Mutating a nanobody against the ribonuclease P protein

A surface crowded with arginine and lysine poses an awkward problem: a binder must accommodate long, flexible, positively charged side chains while reaching the nonpolar groups between them. The target here was such a surface on the ribonuclease P protein component from a Clostridiaceae bacterium.

Target sequence: MKSNKPYPTIKAIRDFSLTYRKGRVIRSESLLLHFRQREDQGLPRVGYTVSRKVKSAVERNRLKRLMREAMRLQNEKIKAGLDIILVAKKKTTPPDFHSLHQELHDMIGRAGLAEKDSSSEQSQRE

Starting nanobody: QVQLQESGGGLVQPGGSLRLSCAASGRTSEDDGHGWFRQAPGKGREFVASIYDIINFTDYTDSVKGRFTISRDNAKNTMYLQMNNLKPEDTATYYCARLDDFGYYNFRKSADHWGQGTQVTVSS

A model of the two together, with the target as the first chain:
Amino acid sequence: MKSNKPYPTIKAIRDFSLTYRKGRVIRSESLLLHFRQREDQGLPRVGYTVSRKVKSAVERNRLKRLMREAMRLQNEKIKAGLDIILVAKKKTTPPDFHSLHQELHDMIGRAGLAEKDSSSEQSQRE
Amino acid sequence: QVQLQESGGGLVQPGGSLRLSCAASGRTSEDDGHGWFRQAPGKGREFVASIYDIINFTDYTDSVKGRFTISRDNAKNTMYLQMNNLKPEDTATYYCARLDDFGYYNFRKSADHWGQGTQVTVSS
Repeated sequence: MKSNKPYPTIKAIRDFSLTYRKGRVIRSESLLLHFRQREDQGLPRVGYTVSRKVKSAVERNRLKRLMREAMRLQNEKIKAGLDIILVAKKKTTPPDFHSLHQELHDMIGRAGLAEKDSSSEQSQRE
Repeated sequence: QVQLQESGGGLVQPGGSLRLSCAASGRTSEDDGHGWFRQAPGKGREFVASIYDIINFTDYTDSVKGRFTISRDNAKNTMYLQMNNLKPEDTATYYCARLDDFGYYNFRKSADHWGQGTQVTVSS
């Protein structure tokens, strides 16, 4: 299955705050992935942020672009009703697309955010 | 392994101010959560404030909003709690903490590591 549509973005400051305050986080080398299960079953929404220690506007924009593209190109379908925030860390050697894409794939798996191929009508995990 | 030490507590009149400090030693990271909790005699520890430094996110319990300010100086590996307009109900032992990072930055619940506490007493 192919999809080039990006996920909707998280717009409201309140939804970012709720995700940080009430959600969970997975840590990795270049990224943090925060996630929170909403009370609805709508499309997953994704926020893209960068560590405040990354001062260069060019680098901040580059990191956001890489994260958006890596998220758009995930093969696995993300579960409904999730708000996800990616935070790019400050790295001495900034990541390239390939490494960041693989890192994100692994994080999605560790957090259990991907839908299984067959519809899972078992328990809904919070 | 992290070790935390609070300082700056004391006796103060209602309406007064204090600044608490929490020095951390050992391994720290910009993606750590940090916070302050307090415990009055005969009560459980309660959340006061937290800071998530990587994106400068702060959170406060309702009773201290507008009066307390949490901040962090990463170069000094030190967290601060500026407490203004202190009230008798703020009397407690204050603990700094590194927040639980196992899949949860729930800034209001529990922490991995605690300091030894510093007493704040607001006189009647």

Every structure, and every judgment of whether a mutation strengthened, weakened or preserved binding, came from computation rather than measurement. Numbering is sequential along each chain, with no antibody scheme.

In the starting model, the first running best, the binder's CDR1 offered E30 and D31 to target K53, R27 and K89. CDR2 covered target Y20, L32, H34 and V87, and CDR3 lay along the stretch from target Y20 to R27.

1. D32G+Y52S came out far behind the start in the prediction. In CDR2, Y52 had rested against target Y20 and H34 and hydrogen-bonded to the histidine; serine offered only a backbone hydrogen bond to target R52. In CDR1, D32 had merely grazed target R27, so losing the ring seemed the likelier cause, although glycine may also have loosened its loop.

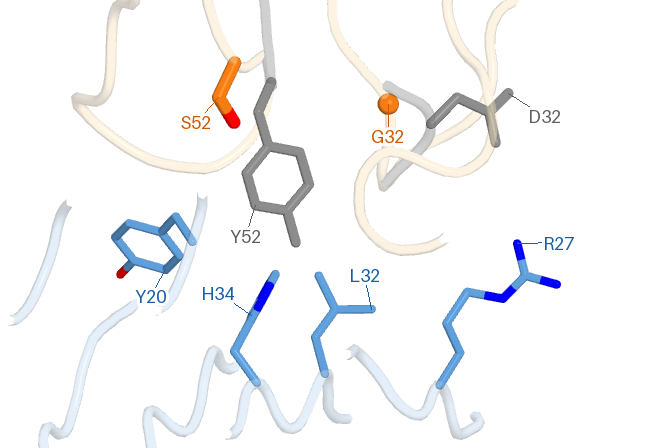
D32G+Y52S, with old side chains in gray, new in orange, and target Y20, R27, L32 and H34 in blue. In every panel, a dashed line is a polar contact in that particular model; the text goes by what most predictions agree on, which may be fewer bonds.

2. E30Q+I54L was predicted to diminish binding greatly. Q30 stayed against target K53 but lost the hydrogen bond to target S51. In CDR2, leucine still touched target L32 and S51 but no longer V87. Either the neutralized charge or the shifted side-chain branch could have been responsible.

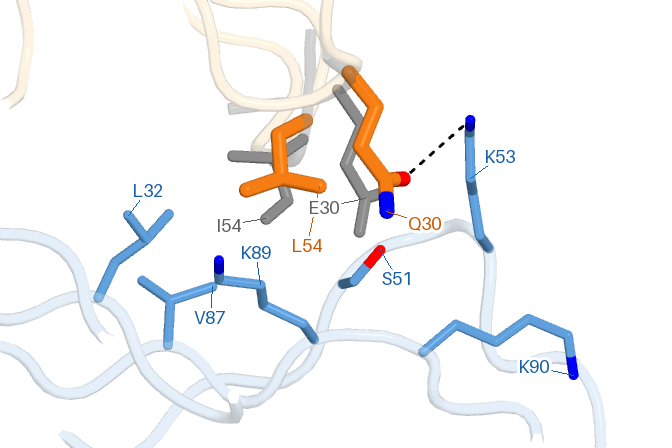
E30Q+I54L beside target L32, S51, K53 and V87.

3. For I55D+R108D, the predicted effect was strongly negative, and the nanobody could not be placed reliably. Reversing the charge of CDR3's R108, near target R21, looked reasonable electrostatically. But I55 had lain against target Y20 and V87, where burying a carboxylate would probably be costly. The start remained the running best.

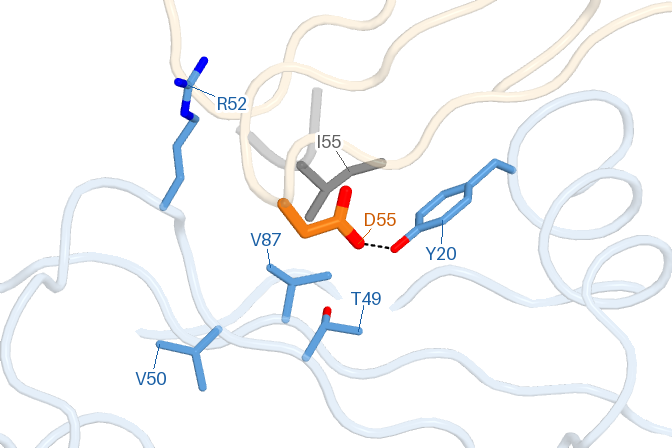
I55D among target Y20, T49, V50, R52 and V87.

4. D32Y came out ahead in the prediction and became the running best. Where aspartate had only brushed target R27, tyrosine lay against it, plausibly because an aromatic face suits the flat guanidinium group. Elsewhere, binder D100 gained a salt bridge to the same arginine, and binder N56 met target R52.

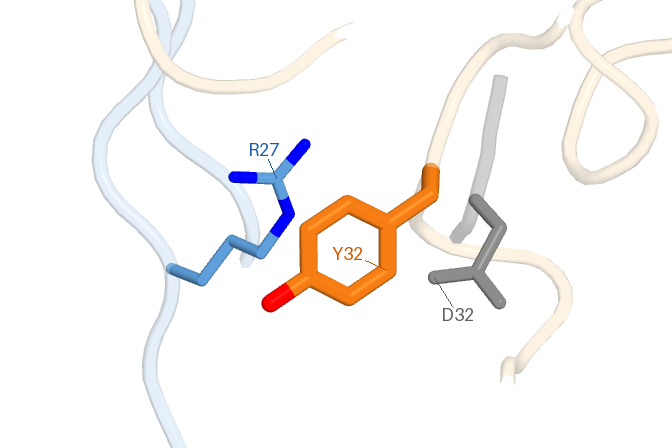
D32Y beside target R27.

5. D101E+Y104W, added to D32Y, was computed to be favorable, and this design became the running best. Both CDR3 positions kept their main-chain hydrogen bonds, 101 with target V25 and 104 with target R21. The larger indole reached target Y20 as well as R21. That extra packing could explain the gain, but neither mutation was tested alone.

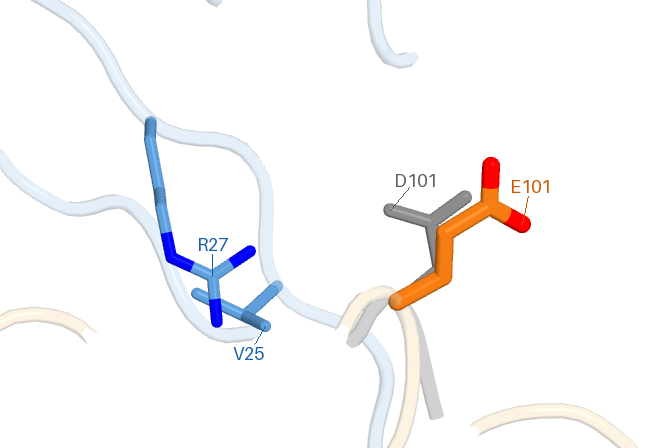
D101E beside target V25 and R27.

6. E101D+F102Q fell behind design 5 in the prediction. D101 lost the main-chain pairing with target V25, and Q102 gave up the phenyl ring's contact with target R24. The backbones of binder L99 and D100 also let go of target R27, suggesting a wider shift of CDR3.

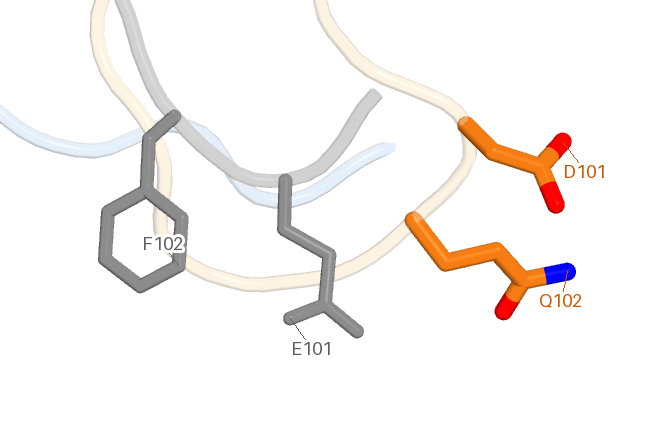
E101D+F102Q, with the old binder laid onto the new pose and no target residue near enough to draw.

7. Y32N was computed to be highly unfavorable. Asparagine scarcely reached target R27, binder L99 lost its hydrogen bond to that arginine, and W104 came away from target R21. Together with design 4, this suggested that a small polar side chain could not replace the ring, which may also have helped seat CDR3.

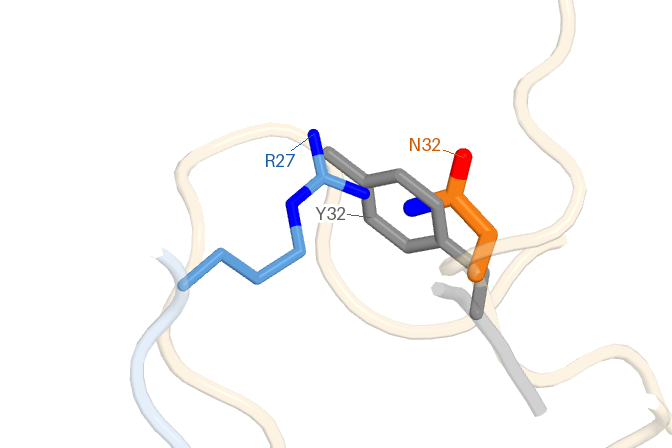
Y32N beside target R27.

8. D53E+Y105F was predicted to diminish binding. In CDR2, glutamate kept the backbone hydrogen bond to target R52 but lost the salt bridge despite its unchanged charge, perhaps through excess length. In CDR3, phenylalanine still leaned on target R21 but lost the main-chain bond to it and the contact with target K22.

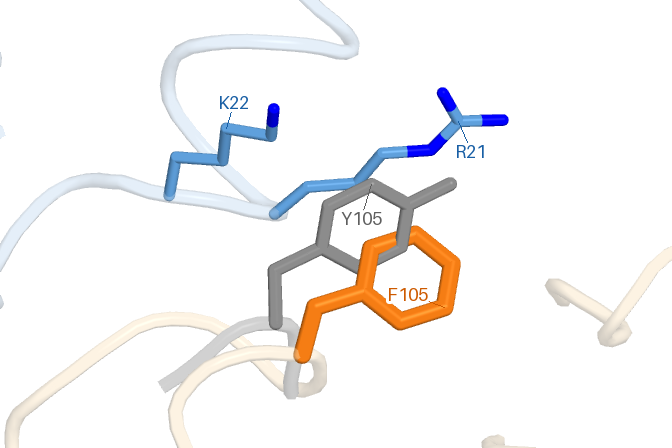
Y105F beside target R21 and K22.

9. With I54Q+G103N, the predicted effect was strongly negative. Glutamine hydrogen-bonded to target S51 but left target V87, probably a poor trade on a largely nonpolar patch. In CDR3, G103 had paired with the backbone of target G23; asparagine paired with target R21 instead and touched K22, suggesting a displaced loop.

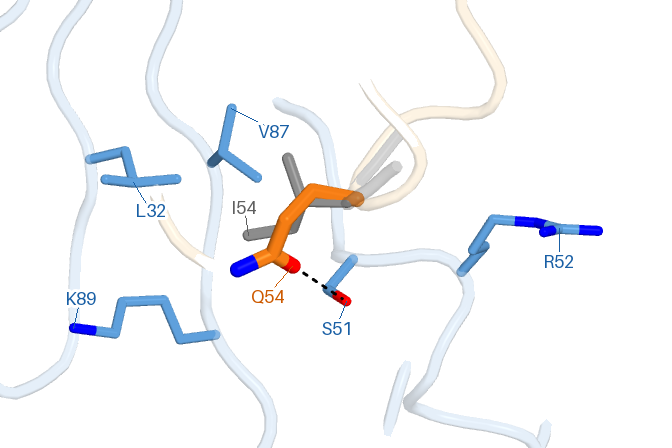
I54Q among target L32, S51, R52, V87 and K89.

10. E30K+E101Y came out far behind in the prediction. E30 had made a hydrogen bond to target S51 and a salt bridge to target K53; lysine found no lasting partner, consistent with charge repulsion. Y101 lay against target R24 and V25 but lost the main-chain bond to V25.

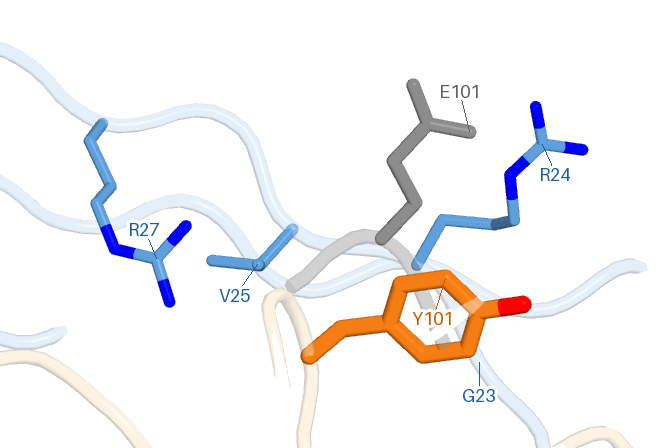
E101Y near target G23, R24, V25 and R27, with the old binder laid onto the new pose.

11. Y32Q+D53N was predicted to diminish binding sharply. Glutamine did not hold target R27 as tyrosine had, and neutral N53 kept only the backbone hydrogen bond to target R52, without the salt bridge. A new salt bridge from binder D31 to target R27 apparently did not compensate.

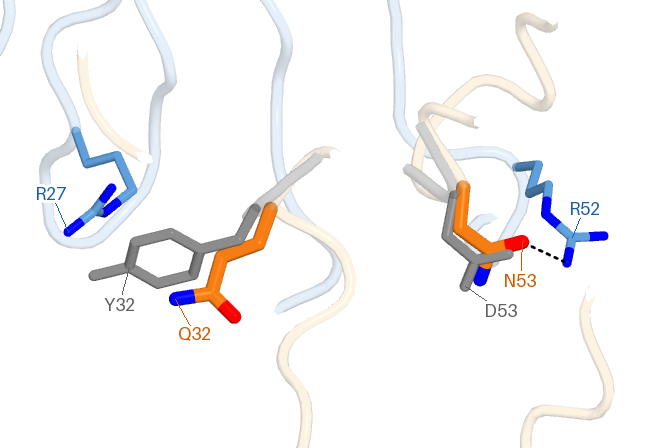
Y32Q+D53N beside target R27 and R52.

12. F102R was computed to be very unfavorable. Phenylalanine had rested on target R24, whereas arginine only skimmed target V25, and binder D100 lost its salt bridge to target R27. The likely trouble was exchanging an arginine's aromatic partner for another positive charge along an already basic strand.

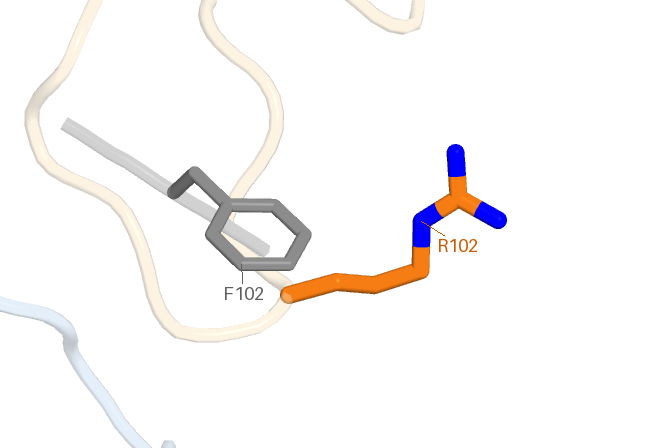
F102R, with the old binder laid onto the new pose and no target residue within drawing range.

13. The predicted effect of Y32L+D59T was large and negative. Leucine still contacted target R27, although binder E30 lost its hold on target S51 and K53. In CDR2, threonine touched target S17 in place of aspartate's salt bridge to target R21. The lost charge pair and the disturbed CDR1 were both plausible causes.

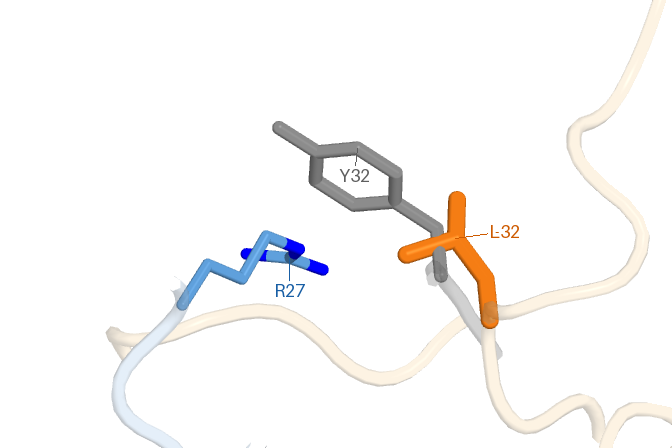
Y32L beside target R27.

14. G103R fell far behind the running best in the prediction. The main-chain bond to target G23 disappeared, and arginine made only glancing contact with target R24. Its neighbors F102 and W104 lost target R24 and Y20, respectively. Since asparagine had also lost the glycine's pairing, the loop may have needed glycine's small size or flexibility, with positive charge a possible further burden.

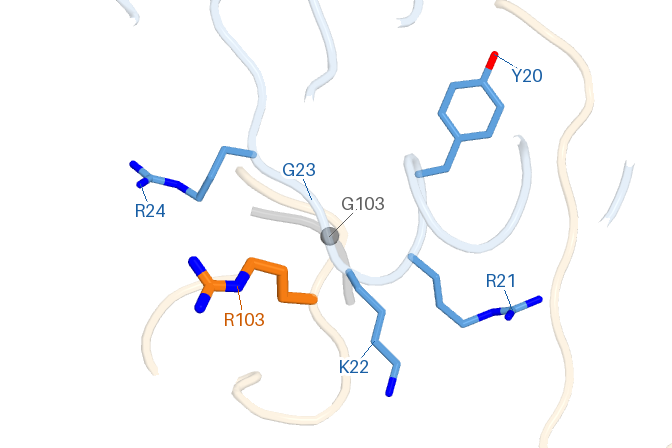
G103R beside target Y20, R21, K22, G23 and R24.

15. D31N+N106Q was computed to be strongly unfavorable. N31 preserved the contacts with target R27, L32 and K89, except for the salt bridge to the lysine. In CDR3, N106 had hydrogen-bonded to the backbone of target K22, which the longer glutamine hardly touched. Each conservative mutation thus removed a polar interaction, and their costs could not be separated.

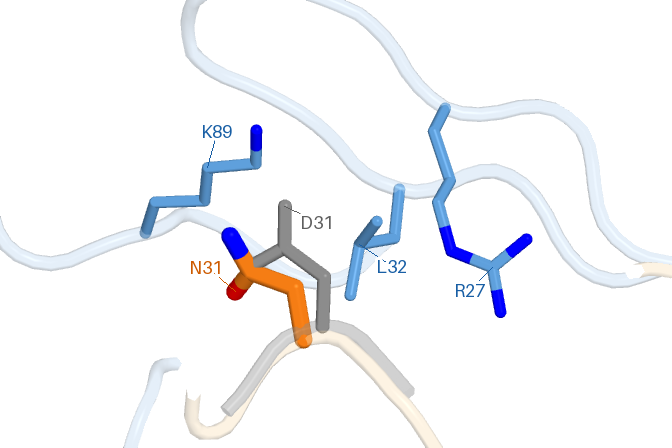
D31N beside target R27, L32 and K89.

The best design overall was design 5, carrying D32Y+D101E+Y104W. It came out far ahead of the start in the prediction, with a confidently modelled interface.

Final sequence: QVQLQESGGGLVQPGGSLRLSCAASGRTSEDYGHGWFRQAPGKGREFVASIYDIINFTDYTDSVKGRFTISRDNAKNTMYLQMNNLKPEDTATYYCARLDEFGWYNFRKSADHWGQGTQVTVSS

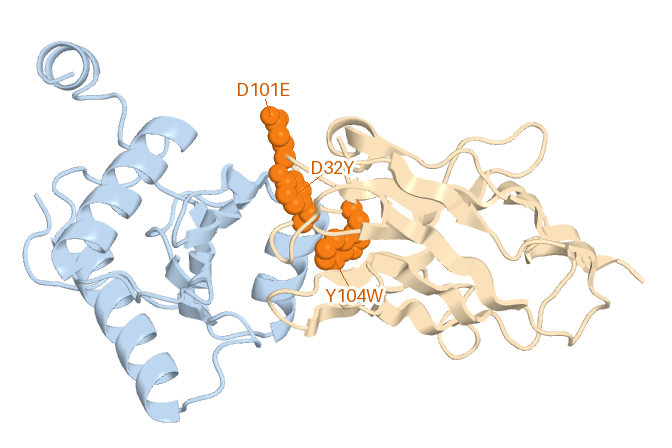
The final complex, with the target in pale blue, the binder in pale orange and the side chains of D32Y+D101E+Y104W as orange spheres.

Against this target, the predictions favored a CDR2 core of aromatic and branched nonpolar side chains, with Y52, I54, I55 and F57 covering target Y20, L32, H34 and V87. Around it they favored acids at binder positions 30, 31, 53, 59 and 100, paired respectively with target K53, K89, R52, R21 and R27. CDR3 fared best with its backbone bonded to target R21, G23 and V25, and with W104 and Y105 against the target helix. Most of these preferences rested on paired mutations or contacts alone.

Single mutations gave the clearest support to tyrosine at binder 32 against target R27, phenylalanine at 102 against target R24, and glycine at 103. The predictions disfavored designs that added positive charge at the interface, neutralized the paired acids or put small or polar replacements in the core, and even designs with conservative changes in length or branching fell behind when existing contacts were lost.